# Reading a Binder Run Against a Cysteine Cluster Protein

The chemical problem here is a surface of mixed character. Two target strands offer backbone for pairing, but the side chains around them alternate between greasy or aromatic groups and acids, with a few basic residues at one edge. A binder has to pair with the strands, cover the hydrophobic parts and put the right charge beside each charged neighbor.

The target is a YkgJ family cysteine cluster protein from Spirochaetaceae, and the sequence shown may be only one domain of it. Everything below, structures and outcomes alike, comes from computation; nothing was measured.

Target sequence: MNTDKIIALYRELLTEVSGEADRLNKLYDEYMVCRKGCADCCTDLSVLPLEWYALNQARENEAPVHIPEKNDPGRCSMLVNDSCLLYPFRPLICRTHGLPLLYMIEEYNLEGQRSNQDEPEWQISWCDLNFTEVTEETMEDLFDPEDVLNMEEWNTRLKSLNQDFLECEEGKPFIGQKRIPIAKIFA

Starting minibinder, 68 residues: MRPLVADGYVLYFVRSPDGTRYVRRVPDNVDLATRRVRTRRGNVTLEVLAATDDAAEAERILEAVRAQ

Co-folded model of the target and the binder:
């Protein structure tokens, strides 16, 4: 499989997650404060090689001749005036930030022993600016399994595409790298 | 801590509101610093003490956390 086909599949994956995020943003509109221009979740992120490669390619193809290197510590390098320079090309996680995300979490004590016995615990997380006035009783009814983003499913698909990318000619230089800071696009 | 380090995961050293310190193994495309968590015991905000995907760093962080 060549790199162009993998990038196309990755962009299809991004379109799929954005569609679900749009549905959930509408569903939870009354509890959400996320707006374009809200950048509290846009931290100094690192992404998989495939994601980095696609983002860097979008930067080059969209022909921004000059991207400022001005960025605050701990904030994403793509932000200018709290807006993402490459917003249409955001990596997967950036499309989900404000929403409730479902993960399987393994917990360990400081001795390295599993705290939740033999199985990971499903946990839901969301941006701390959202759902701030919701009681725990209301929350018990609010997060149906169909109305949270199952990040295990999305991440499995993303990691599979990333593995395919690493087997391509353009991906070989990234073999051995786990995640790459987004900031390296400007280095 | 070295056996806990795995490709695709980050170790988060956290403190719960009751002061308990522990480790969460979290998929490496999640940043928990700005998020709330719903668990079986209710909604909590976890204090992130440190995060790493490196085994040697994890051992150094563990020693620092234990010294607190």
């Amino acid at each position: 499989m060549n790199t162009d086909k993998i990038i196309a599949l990755y962009r299809e994956l991004l379109t799929e997650v954005s569609g679900e995020a749009d549905r959930l943003n509408k569903l939870y509109d009354e509890y959400m404060v996320c707006r374009k221009g809200c950048a509290d979740c846009c931290t100094d992120l690192s992404v998989l090689p495939l994601e980095w490669y696609a983002l860097n390619q979008a930067r080059e193809n969209e022909a921004p001749v000059h991207i400022p290197e001005k960025n605050d510590p701990g904030r994403c390098s793509m932000l200018v005036n709290d807006s993402c320079l490459l917003y249409p090309f955001r990596p997967l996680i950036c499309r989900t930030h404000g929403l409730p995300l479902l993960y399987m979490i393994e917990e360990y004590n400081l001795e390295g022993q599993r705290s939740n016995q033999d199985e990971p615990e499903w946990q839901i997380s969301w941006c701390d600016l959202n759902f701030t006035e919701v009681t725990e009783e209301t929350m018990e009814d609010l997060f149906d399994p169909e109305d949270v983003l199952n990040m295990e499913e999305w991440n499995t698909r993303l990691k599979s595409l990333n593995q395919d990318f690493l087997e391509c000619e353009e991906g070989k230089p990234f073999i051995g790298q786990k995640r790459i800071p987004i900031a390296k696009i400007f280095a | 801590m070295r056996p806990l380090v795995a490709d695709g995961y980050v170790l988060y050293f956290v403190r719960s509101p009751d002061g308990t310190r522990y480790v969460r193994r979290v998929p490496d495309n999640v940043d928990l610093a700005t998020r709330r968590v719903r668990t079986r015991r209710g909604n909590v905000t976890l204090e992130v003490l440190a995060a790493t995907d490196d085994a040697a760093e994890a051992e150094r962080i563990l020693e620092a956390v234990r010294a607190q």

In the starting model, the binder's strand 2 pairs through its backbone with target residues Glu106 and Tyr108, and its strand 3 with Ile124 and Trp126. Loops and helix 1 fill in the edges. Each candidate below is compared with the running best, which at first is this starting design.

## 1. Leu4 to Tyr

This candidate changes binder Leu4, in a loop near the N-terminus, to Tyr. It comes out level with the starting design in the prediction, so the running best is unchanged. Leu4 rests against target Tyr108, whereas Tyr4 finds no lasting partner. Binder Met1 also leaves Leu110, and Arg66 loses its salt bridge with Glu111. Since the score holds without these contacts, they probably contribute little at this edge.

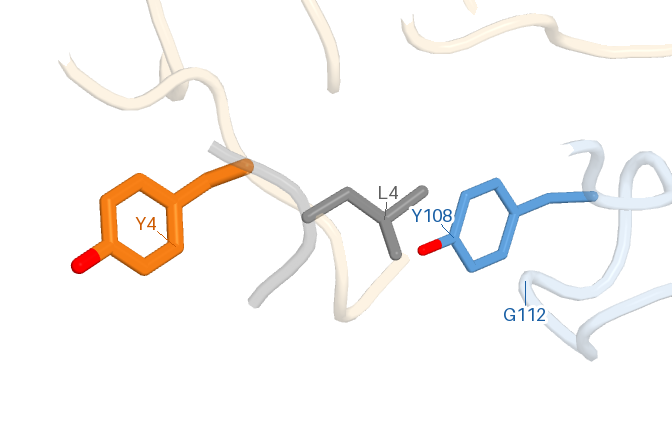
Leu4 to Tyr beside target Tyr108 and Gly112, with the old side chain in gray, the new one in orange and the target's residues in blue. Here and below, any dashes link polar atoms that lie close in one sampled model; the text follows the consensus of the predictions, so the two can differ.

## 2. Arg25 to Asp

Here the replacement is Arg25 to Asp, in the middle of binder strand 2. The candidate comes out far behind in the prediction, and the starting design remains the running best. Arg25 pairs with Glu106 through its backbone, while its side chain lies against that same residue and forms a salt bridge with it. With Asp25 the model settles on no trustworthy binding arrangement, so there are no new contacts to read. The likely reason is charge: an acid now faces an acid.

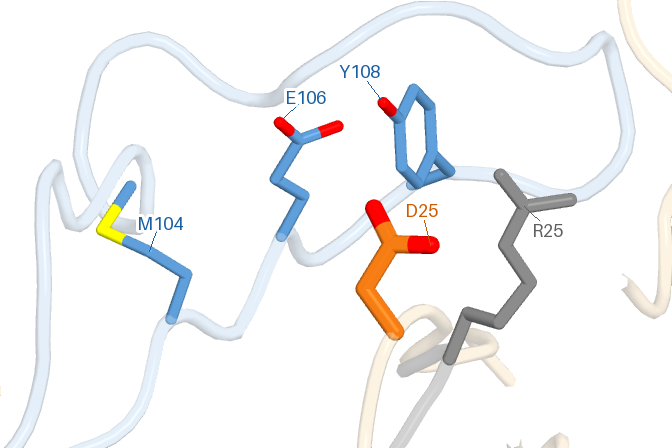
Arg25 to Asp, with target residues Met104, Glu106 and Tyr108.

## 3. Leu62 to Tyr and Val65 to Asp

Two replacements arrive together on binder helix 1: Leu62 to Tyr and Val65 to Asp. In the prediction the candidate comes out neither ahead nor behind, and neither change is kept. Both original residues sit against target Leu110. Tyr62 keeps that contact, while Asp65 has only a marginal one. Elsewhere, Arg35 loses hydrogen bonds to the backbone of His97 and Ser125, and Val26 gains contact with Tyr103. Tyr62 may be holding the greasy patch on its own, but the pair was not separated.

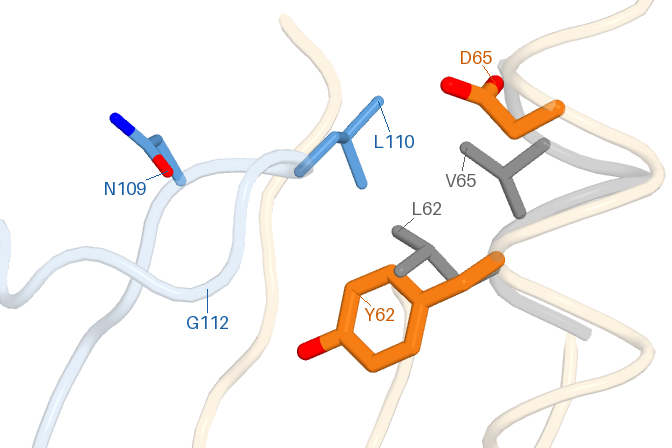
Leu62 to Tyr and Val65 to Asp, with target residues Asn109, Leu110 and Gly112.

## 4. Arg40 to Thr

Arg40, in the loop after binder strand 3, becomes Thr. The prediction places this candidate level with the running best, which stays as it was. Arg40 contacts target Glu121, forms a salt bridge with it and adds a hydrogen bond from its own backbone. Thr40 does none of this, but neighboring Arg41 picks up a salt bridge with Glu121. That substitute positive charge plausibly explains why so little changes.

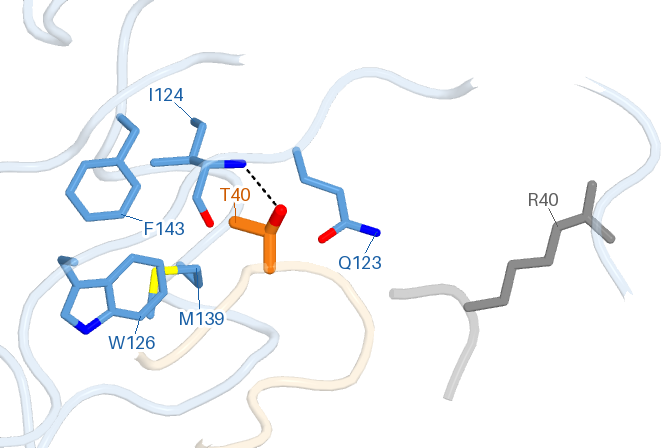
Arg40 to Thr, the old binder laid onto the new pose, with target residues Gln123, Ile124, Trp126, Met139 and Phe143.

## 5. Asp53 to Leu

The replacement is Asp53 to Leu, in a binder loop at the basic edge of the site. Again the candidate comes out even in the prediction and is not carried forward. Asp53 reaches Lys178 with a backbone hydrogen bond, which disappears with Leu53. Binder Asp7 comes into contact with Lys178 instead, while Asp28 loses its backbone hydrogen bond to Arg179. Asp7 may be making up for the loss, as another acid beside the same lysine.

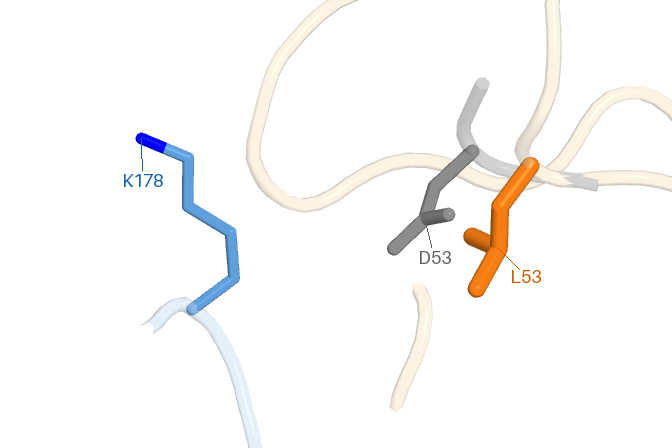
Asp53 to Leu, with target residue Lys178.

## 6. Arg38 to Ala

Arg38, on binder strand 3, is cut back to Ala. This candidate comes out level in the prediction, leaving the starting design in place. Arg38 pairs with Ile124 through its backbone and lays its side chain over target residues Trp126, Met139 and Glu140. Ala38 keeps the pairing and the Trp126 contact but is too short to hold the other two. The retained backbone pairing probably matters more here than the length of the side chain.

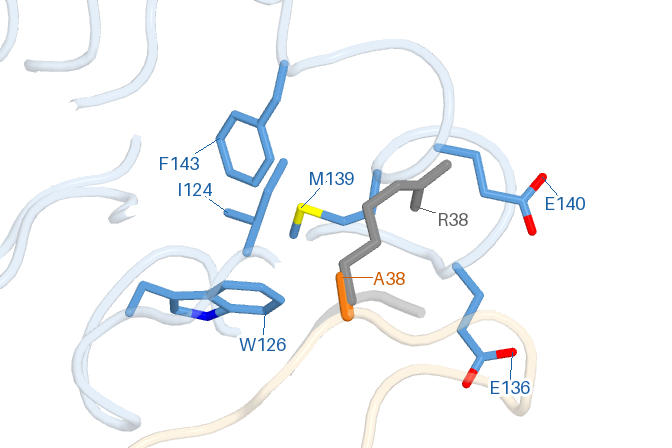
Arg38 to Ala, with target residues Ile124, Trp126, Glu136, Met139, Glu140 and Phe143.

## 7. Asn43 to Gly

This candidate replaces Asn43, in a binder loop, with Gly. It too comes out about even in the prediction, and Asn43 stays. Asn43 sits against Trp126 and makes a backbone hydrogen bond to Glu136; Gly43 merely grazes Glu136. Binder Asp31 also loses its hydrogen bond to Thr43 of the target, and Asp7 gains contact with Lys178. The side chain of Asn43 appears to add little in this version of the binder.

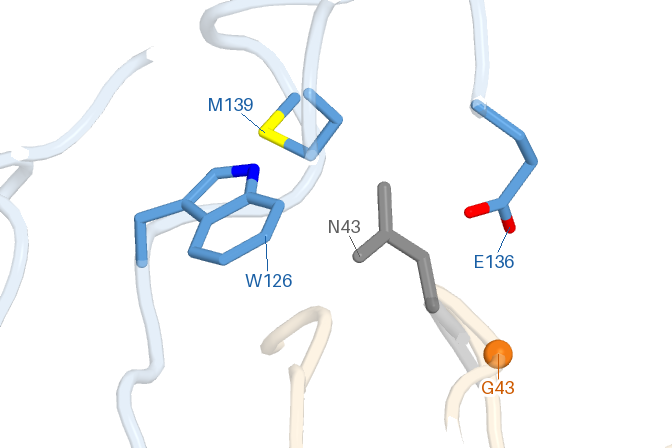
Asn43 to Gly, with target residues Trp126, Glu136 and Met139.

## 8. Arg38 to Phe

Strand 3 is revisited, with Arg38 now changed to Phe. The candidate comes out on par with the running best in the prediction, so Arg38 is retained. Phe38 keeps everything Arg38 has: the backbone pairing with Ile124 and the contacts with Trp126, Met139 and Glu140. An aromatic ring suits Trp126 and Met139 but offers Glu140 no charge, which may be why the swap brings no net gain.

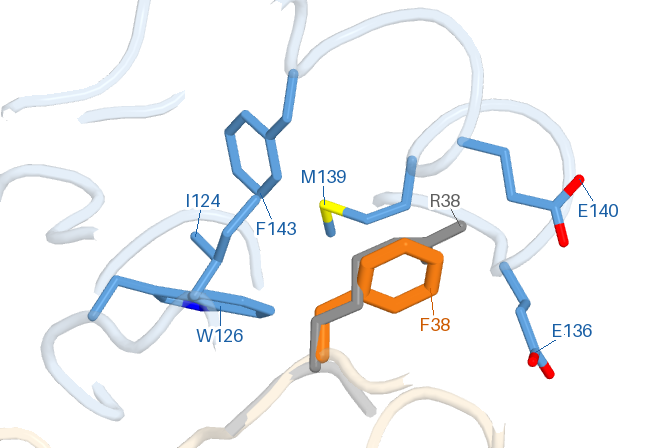
Arg38 to Phe, with target residues Ile124, Trp126, Glu136, Met139, Glu140 and Phe143.

## 9. Arg38 to Ile

A third replacement at this position turns Arg38 into Ile. In the prediction, this candidate also comes out level, and the starting design continues as the running best. Ile38 preserves the pairing with Ile124 and the contacts with Trp126 and Met139, exchanging Glu140 for the greasy Phe143. Small, aromatic and branched side chains have now all matched Arg, as expected if the shared backbone pairing is the main contribution here.

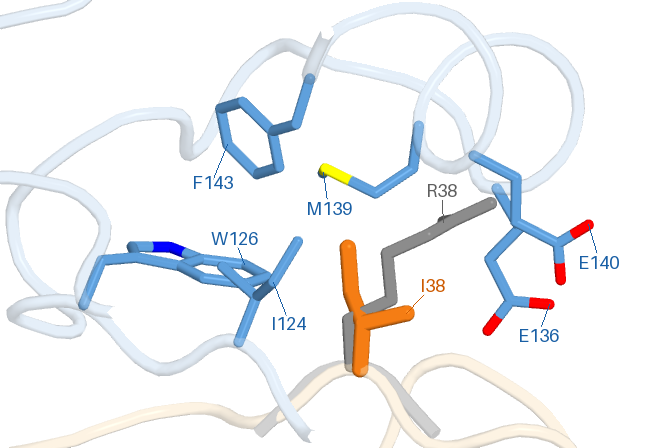
Arg38 to Ile, with target residues Ile124, Trp126, Glu136, Met139, Glu140 and Phe143.

## 10. Ala33 to Arg and Thr34 to Glu

Two neighboring replacements fall in the loop leading into binder strand 3: Ala33 to Arg and Thr34 to Glu. The candidate comes out ahead in the prediction and becomes the running best, so both are carried forward. Ala33 touches nothing steadily, whereas Arg33 contacts and hydrogen-bonds target Thr43 and forms a salt bridge with Asp44. Glu34 keeps the backbone pairing with Asp128 but puts a like charge near it. The contacts suggest that Arg33 brings the benefit, though the two were never tried apart.

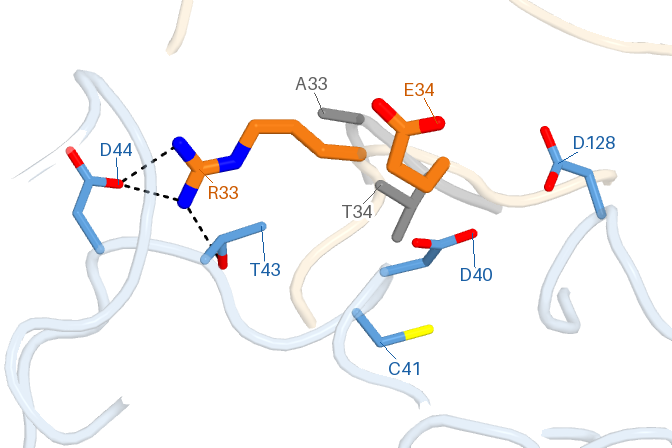
Ala33 to Arg and Thr34 to Glu, with target residues Asp40, Cys41, Thr43, Asp44 and Asp128.

## 11. Leu32 to Phe and Val37 to Pro

Leu32, in the same loop, becomes Phe, and Val37, on strand 3, becomes Pro. This candidate comes out behind in the prediction, and both original residues stay. Leu32 touches Tyr103 in the running best, but Phe32 makes no steady contact. Pro37 still reaches Gln123, yet next to it Arg36 loses its backbone pairing with Trp126. Proline is generally a poor fit in a paired strand, which may account for the loss, although Phe32 could share the blame.

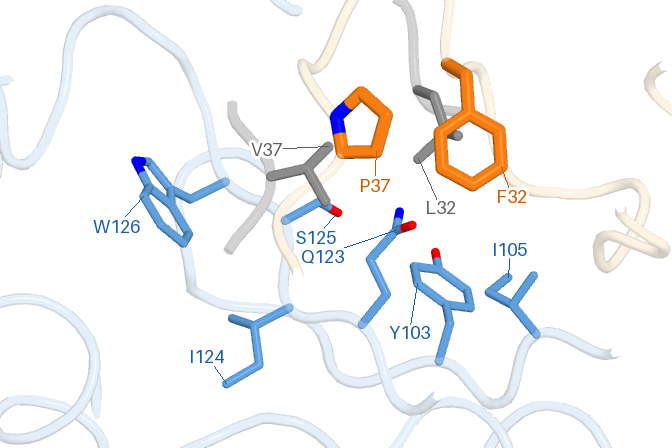
Leu32 to Phe and Val37 to Pro, with target residues Tyr103, Ile105, Gln123, Ile124, Ser125 and Trp126.

## 12. Arg35 to Pro

The replacement is Arg35 to Pro, at the start of binder strand 3. It comes out behind in the prediction, and the running best keeps Arg35. That arginine's side chain hydrogen-bonds Ser125 and the backbone of Leu99 and Ser125, and lies against Leu101, Ser125 and Trp126. Pro35 holds none of these, and Arg36 again loses its pairing with Trp126. Proline has neither the charge nor the reach of arginine, so it probably cannot replace this network.

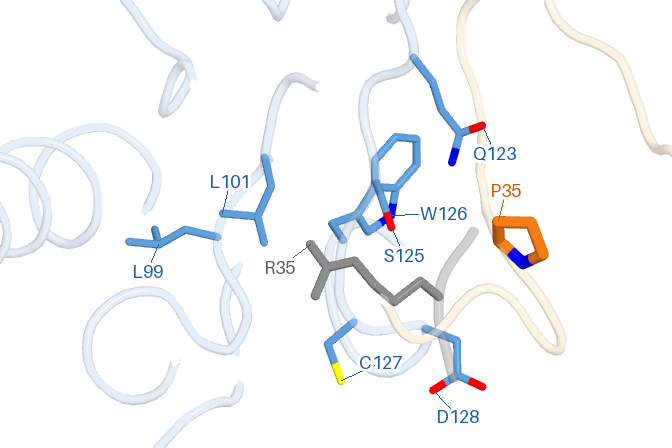
Arg35 to Pro, with target residues Leu99, Leu101, Gln123, Ser125, Trp126, Cys127 and Asp128.

## 13. Leu4 to Met

Back near the N-terminus, Leu4 is changed to Met. The candidate comes out level in the prediction, and Leu4 stays. Met4 keeps the contact with Tyr108, as one might expect when one greasy side chain replaces another of similar size. Around it, Arg40 gains a salt bridge with Glu121, while Asp7 loses one with Lys178 and Asn43 loses its hydrogen bond to Glu136.

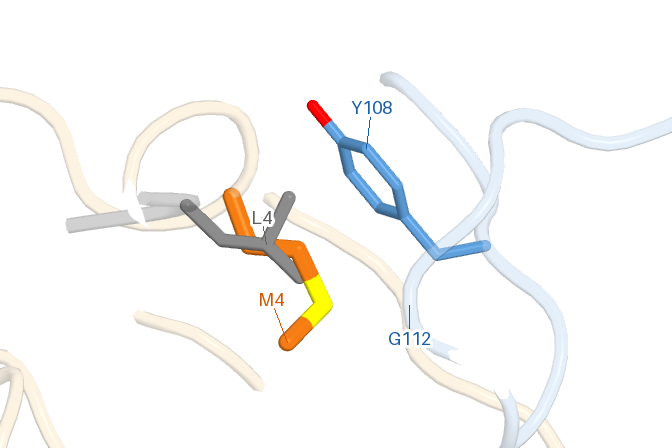
Leu4 to Met, with target residues Tyr108 and Gly112.

## 14. Arg24 to Leu

On binder strand 2, next to Arg25, Arg24 becomes Leu. This candidate comes out ahead in the prediction, becoming the running best with Leu24 added to Arg33 and Glu34. Arg24 has a salt bridge with Glu107 and a hydrogen bond to Gln123; Leu24 has only a contact with Glu107. Met1 and Asp7 lose contacts as well. On paper this is a poorer set of interactions, and the contacts do not explain the gain.

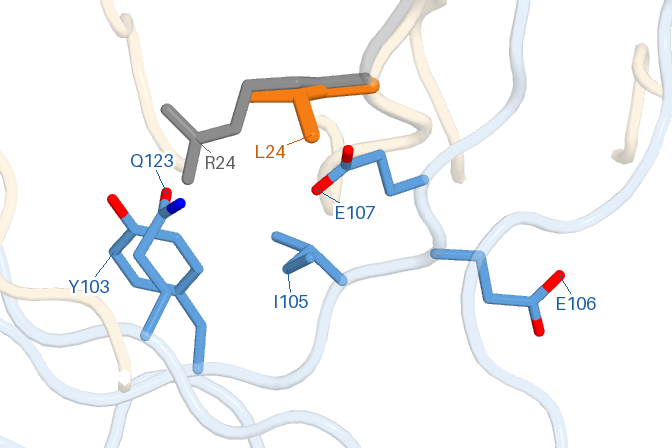
Arg24 to Leu, with target residues Tyr103, Ile105, Glu106, Glu107 and Gln123.

## 15. Leu24 to Met and Leu62 to Phe

Leu24, now part of the running best, becomes Met, and Leu62 on helix 1 becomes Phe. Together they come out behind in the prediction, so both leucines remain. Met24 shifts from Glu107 to Ile105, and Phe62 leaves Leu110 for Tyr108 and Gly112. New salt bridges, Arg38 with Glu136 and Asp53 with Lys178, do not rescue the score. Giving up Leu110 may be part of the cost, but the two replacements cannot be told apart.

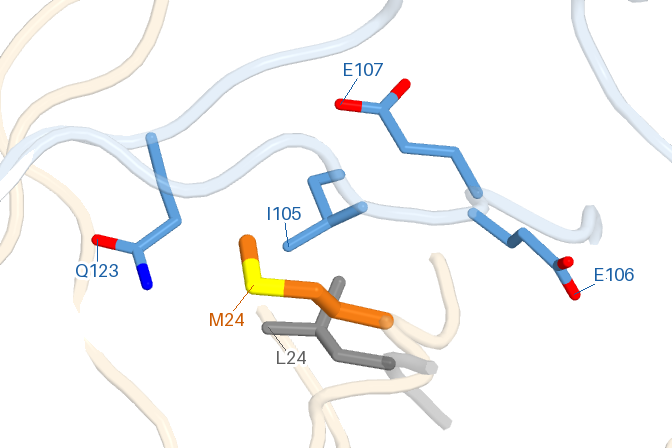
Leu24 to Met, with target residues Ile105, Glu106, Glu107 and Gln123.

## 16. Val26 to Leu and Arg35 to Met

This candidate pairs Val26 to Leu, on binder strand 2, with Arg35 to Met, on strand 3. It comes out far behind in the prediction, and neither is kept. Val26 touches Tyr103 and Ile105; Leu26 keeps only Ile105. Met35 retains a contact with Ser125 but loses every hydrogen bond Arg35 made. Glu34 also drops its backbone pairing with Asp128. Losing arginine's polar, charged end is a likely contributor, though Leu26 may matter too.

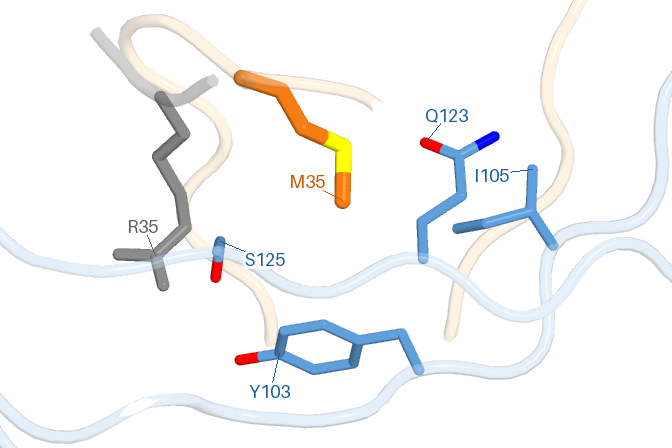
Arg35 to Met, the old binder laid onto the new pose, with target residues Tyr103, Ile105, Gln123 and Ser125.

## 17. Val26 to Phe and Arg35 to Gln

The same two positions change again, Val26 to Phe and Arg35 to Gln. Once more the candidate comes out far behind in the prediction, and the running best stands. Phe26 still touches Tyr103 and Ile105. Gln35 keeps contact with Ser125 and Trp126 and hydrogen-bonds the backbone of Trp126, but loses the bonds to His97, Leu99 and Ser125. Gln is polar but shorter and uncharged, so it probably cannot cover arginine's range; the bulk of Phe26 may also hurt.

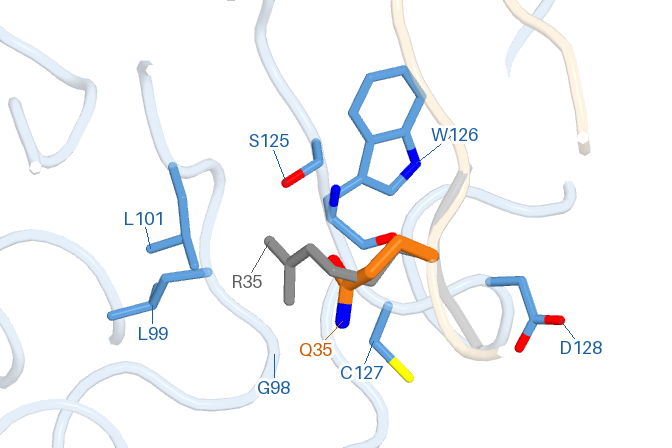
Arg35 to Gln, with target residues Gly98, Leu99, Leu101, Ser125, Trp126, Cys127 and Asp128.

## 18. Asp28 to Glu

Asp28, in the loop after binder strand 2, becomes Glu. The candidate comes out ahead in the prediction, and Glu28 joins the running best. Asp28 forms salt bridges with Lys159 and Arg179. Glu28 keeps the one with Arg179, gives up Lys159 and gains a backbone hydrogen bond to Asn155. Next to it, Asn29 now touches Leu92 and Ile93 and hydrogen-bonds Arg179. Keeping the negative charge on a slightly longer side chain seems to suit this basic edge.

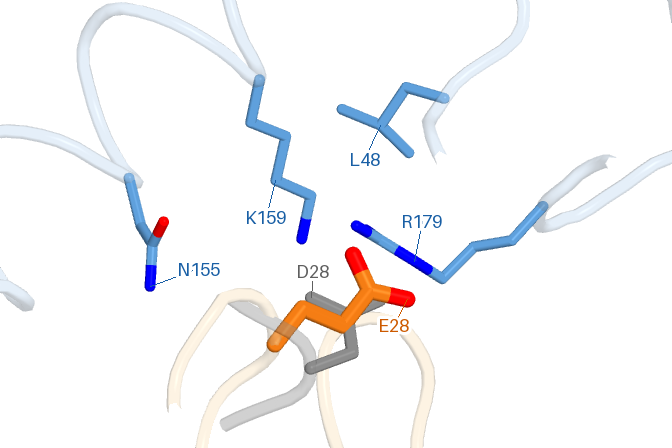
Asp28 to Glu, with target residues Leu48, Asn155, Lys159 and Arg179.

## The overall best

The last candidate is the overall best. It carries Leu24, Glu28, Arg33 and Glu34, and comes out far ahead of the starting design in the prediction.

Final design: MRPLVADGYVLYFVRSPDGTRYVLRVPENVDLRERRVRTRRGNVTLEVLAATDDAAEAERILEAVRAQ

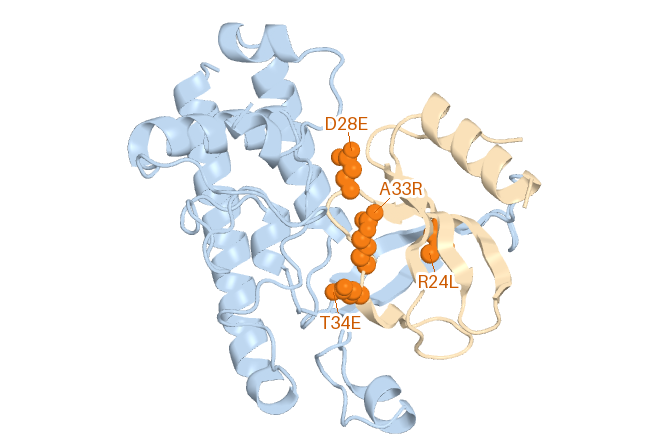
The whole final complex, with the target in pale blue, the binder in pale orange and the side chains that differ from the start as orange spheres.

## What this target wants from a binder

The predictions favor a binder that keeps its two strands paired with the target and matches charge locally. At position 25, beside Glu106, they favor a positive side chain; an acid there is heavily penalized. At position 35 they favor arginine, whose side chain reaches the backbone of Leu99 and Ser125 while covering Leu101 and Trp126. Pro alone falls behind, and Met and Gln fall far behind, though each of those two came with a change at Val26. Keeping the small Val26 against Tyr103 and Ile105 is therefore the cautious choice.

At the basic edge, position 28 favors an acid, with Glu predicted better than Asp beside Arg179. Position 24 favors Leu over Arg despite the nearby Glu107, for reasons the contacts leave open. Met looks less suitable, but it was tested only alongside Phe62. Arg33 with Glu34 is favored as a pair; Arg33's contacts with Thr43 and Asp44 are absent from the final model, so its role is less certain than it first appears.

Other positions are forgiving. Position 38 accepts Arg, Ala, Phe or Ile while its backbone stays paired with Ile124, and single changes at 4, 40, 43 and 53 make no clear difference. On helix 1, a side chain that stays on Leu110 looks prudent. The things to avoid are an acid facing Glu106, proline at position 35 and, probably, proline at 37, where the strand needs to stay paired.